# Fitting a nanobody to the helices of a TetR regulator

A glutamate on one helix of the target meets two nanobody loops at once, taking a hydrogen bond from a tyrosine and forming a salt bridge with an arginine. The target is a TetR family transcriptional regulator from Bacteroidia, possibly one domain of it, and the binder is a 118-residue nanobody. All structures and binding changes here are computed, and none has been confirmed by measurement.

Target: MSLENSSLTPSQDANRTAILDASRDLFARFGYKKTTMEDIAMALRKGKSSLYYYFKNKEEIFQAVIELESELLHSKLQEVVKTGGDAAQKLRNYVTIRMETIGQLENYQKVLKEDLYGGYDFLGSYKQKGDELEEGLLKTILDEGVATHVFHVKNTRLGAIGIVTALRGLEIPLFRGSANAEDLSLQLDNILNILFYGVMKR

Starting nanobody: QVQLQESGGGLVQPGGSLRLSCAASGSIFSKNDVGWYRQVPGKERELVATIYSFGGEIFADSARGRFTISRGNAKNTVYLQMNNLKPEDTAVYYCWSAHPLRIGERTWGQGTQVTVSS

Predicted complex (target, then binder):
């Protein structure tokens, strides 16, 4: 967790959280570029000075919003890896829960789309950290599957990188046109069929 | 502030069934992640099942194939249907709820005892 969070009182934490909640909604509805510090302050019925106590600028707020959404995604993926079930079920749940959760994270989706097309420079290191975390989680699942004779994967590190890369590459097509939950579920069934055909031991 | 109340526990013979209910005070329940944990005395709570706000479900190994989880939207209630119960399912079962966009903020019920006689 951020060191800034550890230095706040409970009342200050609640205020910071309220700023992030209001900002997340505004960024999702109007976009990062069109949302101003004044818009956020007005949504909270506060002066802009109260925002500047916690955040230097809009960019810092947006980074905190993306961190919040990313932590939520990663928390759910870590739960999948640590639950019971065989490796095949963990991999199925990983893909399904990953993509369904991203479907709920509107600001995260916007960052992913813009990063693919030359988005915000300040987000580059965050994307790399996310990829590294997911590669580790997927390698854990693949290693388990090889050890229990469920998967046939010679190099689980490269397998994990391949899966992360494939899932990243599919994010824009899957979320294009604001697809509903039913469309996403159907597309995920197709992705899972391809993935399992590639990794399952005969 | 959401408050959770579990019900439906009790004594059942091996192979039997129980349906646990978790009712929430308030209307936010249908938009939350909701799930069940269980605890055997002297052990940590363990996952039984989760139903996410988007409808996805996960189950612990011990529950998969025997338990189902569902929402009763009209009553702001979540159900855990437990079939083919075994003595090792004996535990206190806790319902929990969390906002899907907040980390680490789970509301827990008081628990309901399930006892499967050996």
């Amino acid at each position: 967790m951020s060191l800034e969070n550890s230095s706040l009182t409970p009342s200050q934490d609640a205020n910071r959280t309220a700023i992030l909640d209001a900002s997340r909604d505004l960024f999702a509805r109007f976009g990062y570029k069109k949302t101003t510090m004044e818009d956020i302050a007005m949504a909270l019925r506060k002066g802009k000075s109260s925002l500047y106590y916690y955040f230097k600028n809009k960019e810092e707020i947006f980074q905190a919003v993306i961190e919040l959404e990313s932590e939520l995604l990663h928390s759910k993926l870590q739960e999948v890896v640590k639950t019971g079930g065989d490796a095949a079920q963990k991999l199925r749940n990983y893909v399904t829960i990953r993509m369904e959760t991203i479907g709920q994270l509107e600001n995260y989706q916007k960052v992913l789309k813009e990063d693919l097309y030359g988005g915000y420079d300040f987000l580059g290191s965050y994307k790399q950290k996310g990829d590294e975390l997911e590669e580790g989680l997927l390698k854990t699942i693949l290693d388990e599957g090889v050890a229990t004779h469920v998967f046939h994967v010679k190099n689980t590190r490269l397998g994990a990188i391949g899966i992360v890369t494939a899932l990243r590459g599919l994010e824009i097509p899957l979320f294009r046109g604001s697809a509903n939950a039913e469309d996403l579920s159907l597309q995920l069934d197709n992705i899972l069929n391809i993935l399992f055909y590639g990794v399952m031991k005969r | 502030q959401v408050q959770l109340q579990e019900s439906g526990g009790g004594l059942v013979q091996p192979g039997g069934s129980l349906r646990l209910s978790c009712a929430a005070s308030g209307s936010i329940f249908s938009k939350n992640d909701v799930g069940w944990y269980r605890q055997v005395p002297g052990k940590e709570r363990e996952l039984v099942a989760t139903i996410y706000s988007f409808g996805g479900e996960i189950f612990a190994d011990s529950a998969r194939g025997r338990f189902t989880i569902s929402r009763g939207n009209a009553k702001n209630t979540v159900y855990l249907q437990m079939n083919n119960l075994k003595p090792e399912d004996t535990a206190v079962y806790y319902c929990w709820s969390a906002h899907p966009l907040r980390i680490g903020e789970r509301t827990w019920g008081q628990g309901t005892q399930v006892t499967v006689s050996s």

Numbering runs sequentially along each chain, with no antibody scheme. The glutamate is target E79, and its partners are binder Y52 in CDR2 and R106 in CDR3. Nearby, binder D33 pairs with target K76. Each trial mutates the parent, meaning the best design so far.

## Trial 1: L to I at position 101

Binder L101, in CDR3, hydrogen-bonds through its backbone to target R24. Is isoleucine predicted to make binding stronger or weaker?

Result: Much stronger. This variant becomes the parent.

I101 keeps that bond and packs against target Q104 and L105, while binder I58 gains contact with target N93 and binder P100 with target K76. Branching closer to the backbone may seat the loop better.

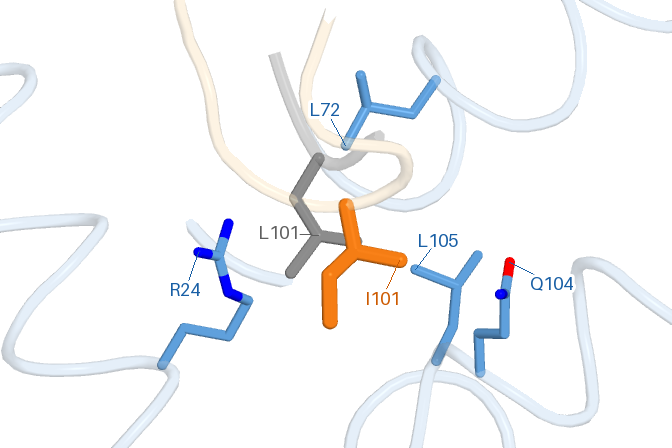
L to I at position 101, with the old side chain gray, the new one orange, and target R24, L72, Q104 and L105 blue. Dashes in these pictures mark polar contacts in a single prediction; the text goes by what most predictions agree on, which may be fewer bonds.

## Trial 2: Y to F at position 52

Binder Y52 rests against target K76 and I97 and hydrogen-bonds to E79. Does phenylalanine make the modelled binder stickier?

Result: No, less sticky. The parent stays.

The ring keeps its packing but has no hydroxyl to offer E79, and binder R102 leaves target R24. The missing hydrogen bond probably matters in this parent.

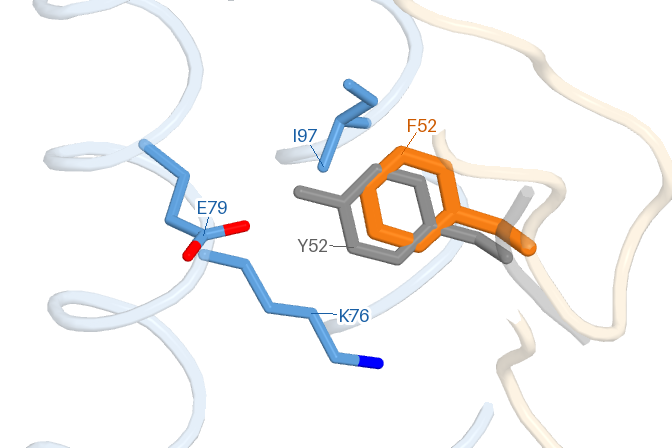
Y to F at position 52, beside target K76, E79 and I97.

## Trial 3: Y to D at position 52

Could aspartate, replacing the same ring against target K76, E79 and I97, boost predicted affinity?

Result: No, it likely reduces it sharply.

No reliable binding arrangement emerges. Aspartate probably covers too little of I97 and brings negative charge near E79.

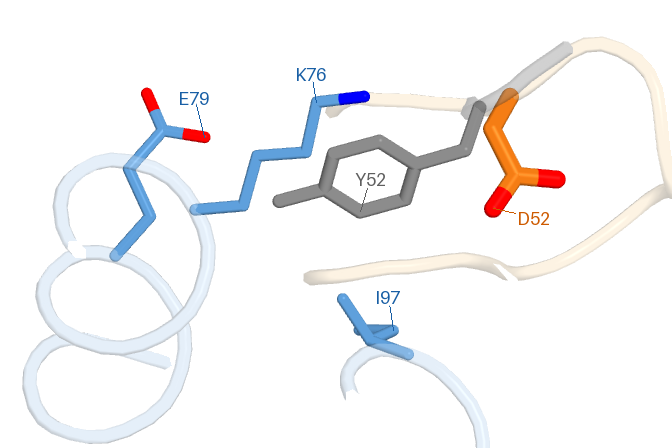
Y to D at position 52, laid onto the parent's pose by target K76, E79 and I97.

## Trial 4: Y to R at position 52

Now arginine replaces the tyrosine beside target K76, E79 and I97. Should we expect stronger or weaker binding?

Result: Much weaker.

The model cannot place this binder with confidence. Arginine could in principle pair with E79, but K76 shares its charge, and the spot seems to need a ring.

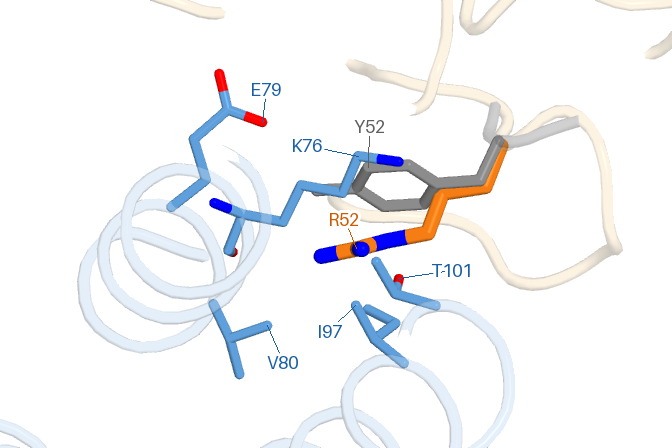
Y to R at position 52, laid onto the parent's pose among target K76, E79, V80, I97 and T101.

## Trial 5: F to L at position 54, I to F at 58, I to K at 101, I to L at 103

In the parent, F54 touches target I97 and E100, and I58 touches E79, T83 and N93. Binder I101 meets target R24, Q104 and L105, while I103 meets T17 and L68. Is the variant predicted to be stickier?

Result: No, far less sticky.

No dependable pose appears. Lysine near target R24 may be unfavorable, but no mutation can be singled out.

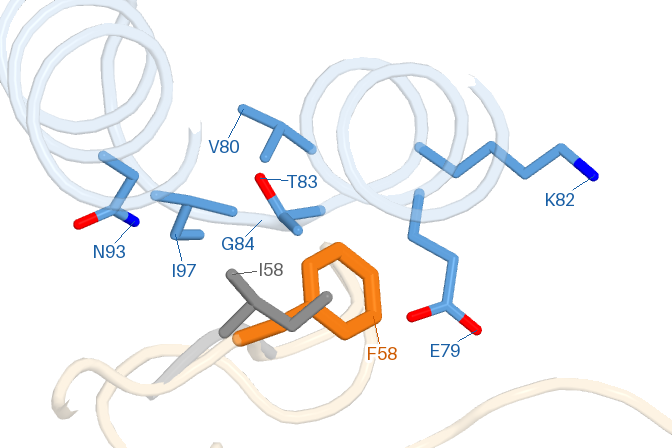
I to F at position 58, laid onto the parent's pose near target E79, T83, N93 and I97.

## Trial 6: T to N at position 50, F to S at 54, F to Y at 59, R to H at 106

Binder T50 grazes target E79, F54 covers I97 and E100, F59 shares a backbone hydrogen bond with G84, and R106 pairs with E79. Could these mutations boost modelled binding?

Result: No, they likely reduce it greatly.

The pose becomes uncertain. Losing a packing ring and a salt bridge together is a plausible cause.

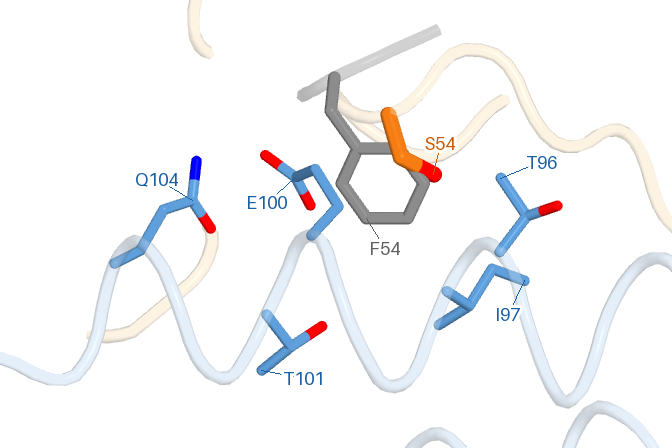
F to S at position 54, near target T96, I97, E100, T101 and Q104.

## Trial 7: R to S at position 106

Binder R106 forms a salt bridge with target E79. With serine there, is computed binding stronger or weaker?

Result: Much weaker.

This mutation alone leaves no convincing pose. Serine is short and neutral, so the result suggests that the charge pair anchors the complex.

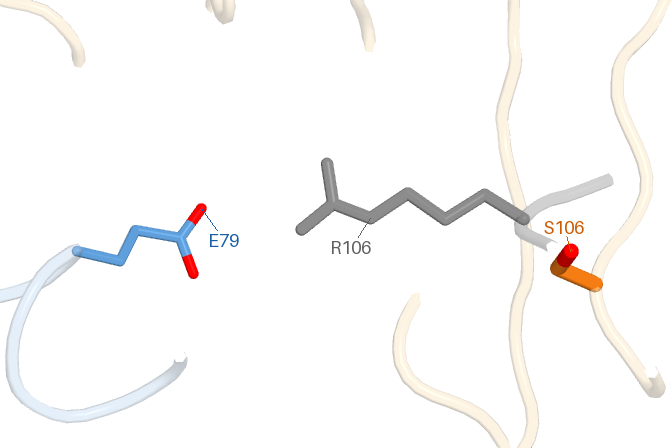
R to S at position 106, with target E79.

## Trial 8: G to L at position 56

Binder G56, in CDR2, has no lasting contact with the target. Does leucine make the nanobody stickier in the model?

Result: Yes, stickier. This is the new parent.

L56 settles against target N93, T96 and I97. It likely buries surface that glycine, with no side chain, leaves uncovered.

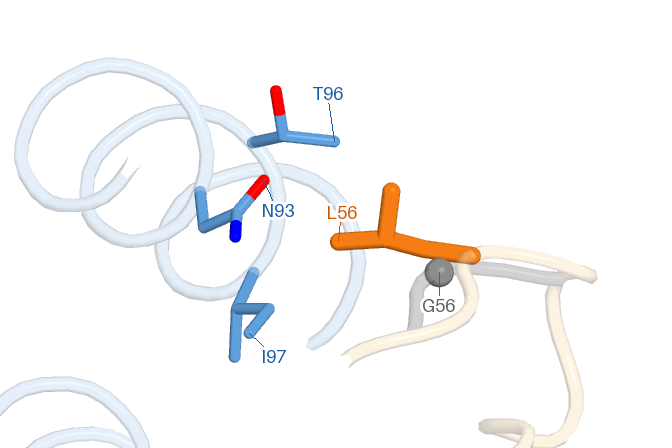
G to L at position 56, against target N93, T96 and I97.

## Trial 9: Y to F at position 52, H to P at 99, I to Y at 103, G to L at 104

Binder Y52 contacts target K76, E79 and I97. Binder I103 lies against target T17, L20, D21 and L68, with a backbone bond to D21, while H99 and G104 make no consistent contact. Could this set boost predicted affinity?

Result: Yes, it likely does. All four mutations carry forward.

Y103 lies along target L72, S75, K76 and E79, and binder L104 packs against E71 and L72. P99 makes no steady contact, and binder I101 leaves target Q104 and L105.

F52 again keeps its packing and loses the bond to E79, but Y103 now supplies one. That may offset a mutation that is unfavorable alone, though the credit belongs to the group.

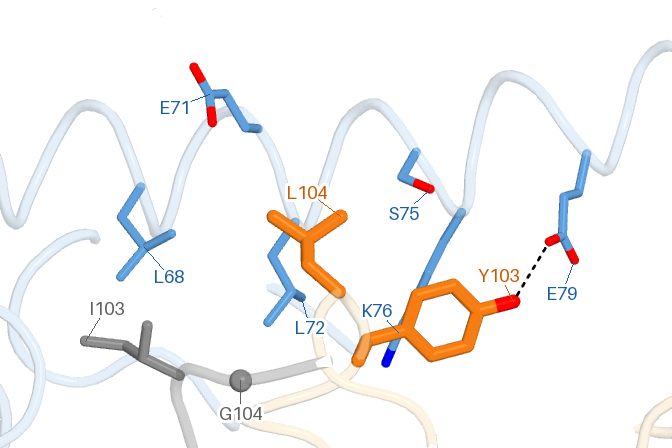
I to Y at position 103 and G to L at 104, with the old binder laid onto the new pose by target L72, S75, K76 and E79.

## Trial 10: F to L at position 54, L to F at 56, Y to K at 103, L to N at 104

Binder F54 and L56 cover the patch around target I97, while Y103 and L104 cover the helix from E71 to E79. Is the predicted grip stronger or weaker?

Result: Much weaker. The parent stays.

The binder shifts: L54 meets target E100, G103 and Q104, and F56 reaches as far as L184 and L188. K103 and N104 find no stable partners, and binder D33 approaches the like-charged target E100. The new packing apparently cannot repay these costs.

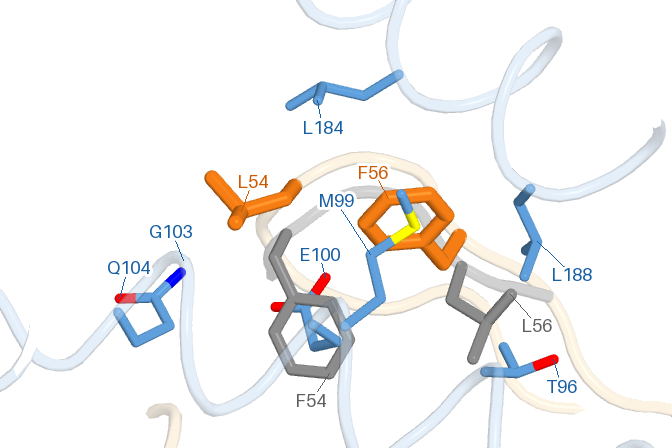
L to F at position 56 and F to L at 54, with the old binder laid onto the new pose near target T96, E100, Q104 and L188.

## Trial 11: S to N at position 53, F to I at 54, R to G at 102, L to A at 104

Binder S53 hydrogen-bonds to target Q104, F54 touches I97 and E100, R102 pairs with D21, and L104 rests on E71 and L72. Should this variant be stickier?

Result: No, it is predicted to be far less sticky.

N53 and I54 keep the same partners, but G102 and A104 only brush the target, and the pose moves. The trimmed CDR3 side chains are likely suspects, though neither is tested alone.

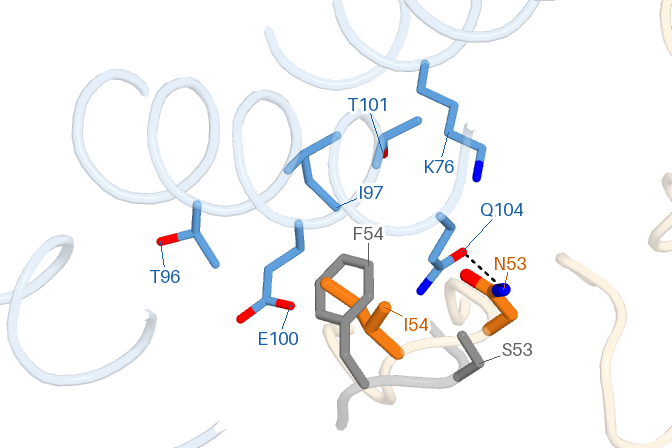
F to I at position 54 and S to N at 53, near target I97, E100 and Q104.

## Trial 12: R to D at position 102

Binder R102 forms a salt bridge with target D21 but also sits near the positive R24. Could reversing its charge boost computed binding?

Result: No, it likely reduces it.

D102 faces the equally negative D21, and binder Y103 loses its hold on target E79. Pairing with D21 seems to outweigh avoiding R24.

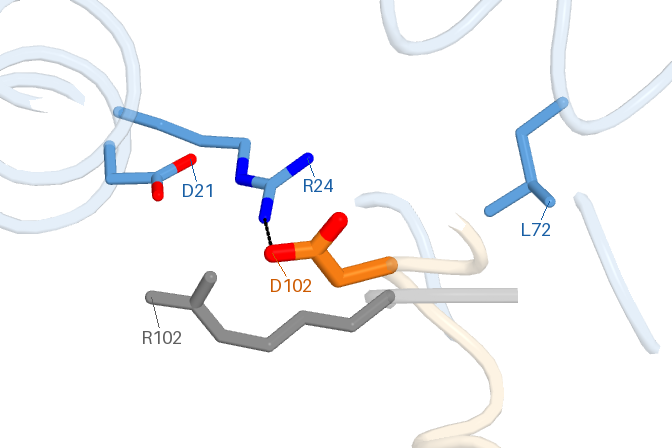
R to D at position 102, with target D21, R24 and L72.

## Trial 13: F to Y at position 54

Binder F54 sits against target I97 and E100. Does an added hydroxyl make predicted binding stronger or weaker?

Result: Weaker.

Y54 touches target E100 and Q104 but leaves I97. The hydroxyl may draw the ring away from its hydrophobic partner.

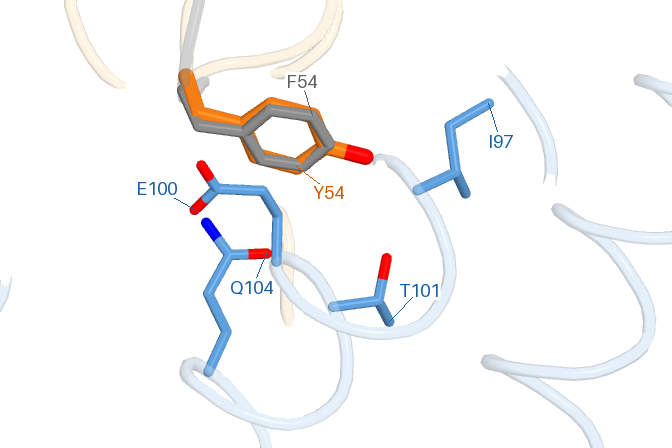
F to Y at position 54, among target I97, E100, T101 and Q104.

## Trial 14: Y to E at position 103

Binder Y103 spans target L72, S75 and K76 and hydrogen-bonds to E79. Is glutamate expected to be stickier?

Result: No, far less sticky.

E103 only skims L72. It lacks the ring's broad face and is probably repelled by E79.

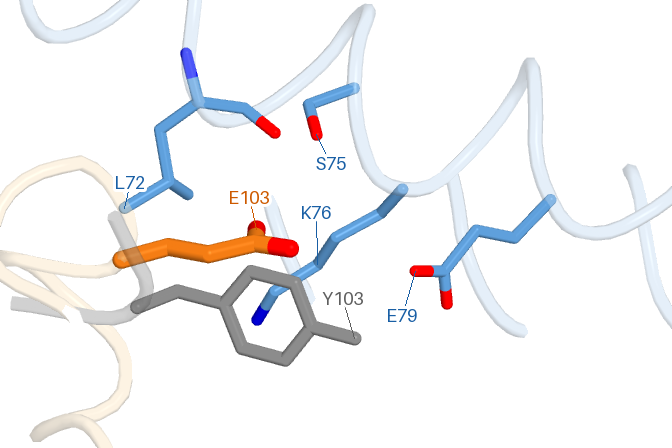
Y to E at position 103, beside target L72, S75, K76 and E79.

## Trial 15: F to P at position 52

Binder F52 leans on target K76 and I97. Could proline boost modelled affinity?

Result: No, it likely reduces it severely.

No trustworthy pose results, as with aspartate and arginine here. Proline removes the aromatic surface and may also distort CDR2.

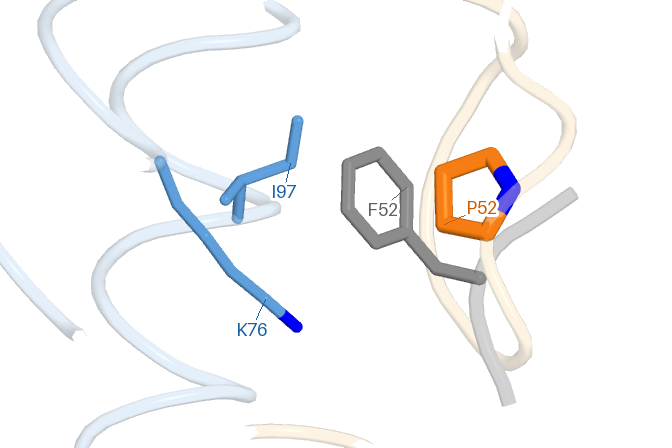
F to P at position 52, with target K76 and I97.

## Trial 16: S to R at position 53

Binder S53 hydrogen-bonds to target Q104. Is arginine predicted to bind more strongly or more weakly?

Result: Much more weakly.

R53 hardly reaches Q104, and binder Y103 slips off target L72. Arginine may be too long for a bond that serine and asparagine both make.

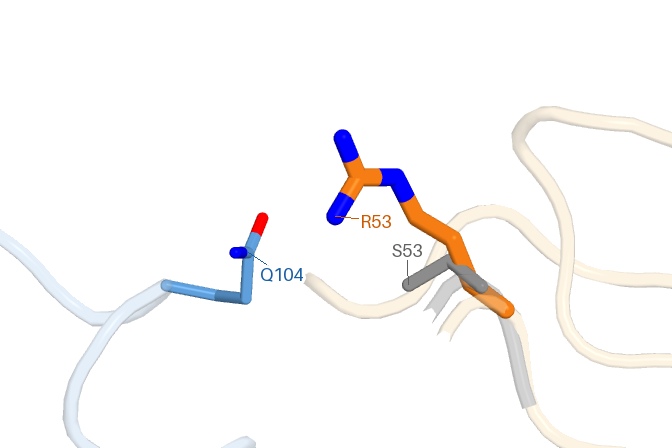
S to R at position 53, next to target Q104.

## Trial 17: F to I at position 59, R to K at 102, E to Y at 105, R to Y at 106

Binder F59 bonds to target G84 through the backbone, R102 pairs with D21, E105 sits near that same acid, and R106 pairs with E79. Is the modelled variant stickier?

Result: No, far less sticky. The parent stays.

I59 keeps the backbone bond, but K102 and Y105 make only glancing contact and Y106 makes no steady one. Both salt bridges vanish, as do the hydrogen bonds from binder Y37 and Y103 to target E79, which probably explains the drop.

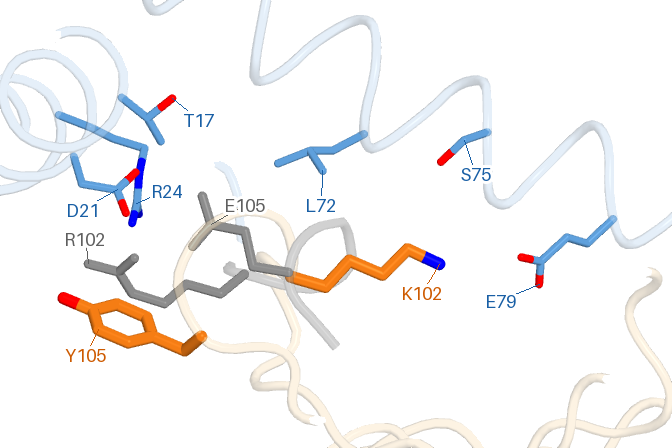
R to K at position 102 and E to Y at 105, near target D21, R24, L72 and E79.

## The best design

The trial 9 variant is the best overall, predicted to bind far better than the start, with a confidently modelled interface. It carries F52, L56, P99, I101, Y103 and L104.

Final nanobody: QVQLQESGGGLVQPGGSLRLSCAASGSIFSKNDVGWYRQVPGKERELVATIFSFGLEIFADSARGRFTISRGNAKNTVYLQMNNLKPEDTAVYYCWSAPPIRYLERTWGQGTQVTVSS

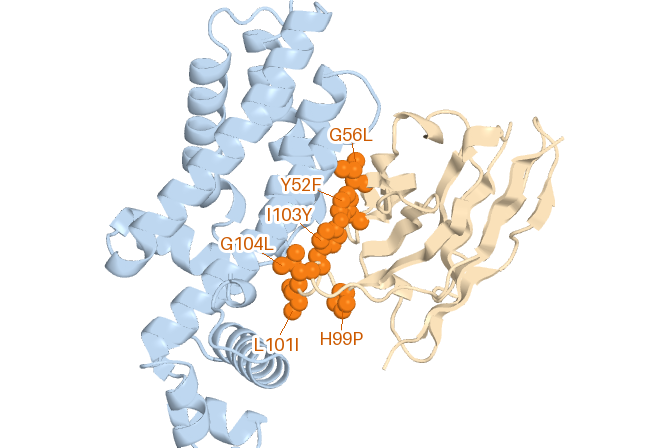
The final complex, with the target pale blue, the binder pale orange and the changed side chains as orange spheres.

## What this target wants

The predictions favor surrounding target E79 with partners: arginine at binder position 106 and tyrosine hydroxyls at 37 and 103. Further salt bridges join binder D33 to target K76 and binder R102 to target D21.

Around target I97, they favor an aromatic ring at binder position 52, phenylalanine at 54 and leucine at 56, with a small polar residue at 53 for target Q104. Phenylalanine at 52 succeeds only in a design where Y103 bonds to E79. In CDR3, isoleucine beats leucine at 101, and the best design covers target L72 with Y103 and L104.

The predictions argue against charge or proline at binder position 52, arginine at 53, tyrosine at 54, acids at 102 or 103, and giving up the arginine at 106.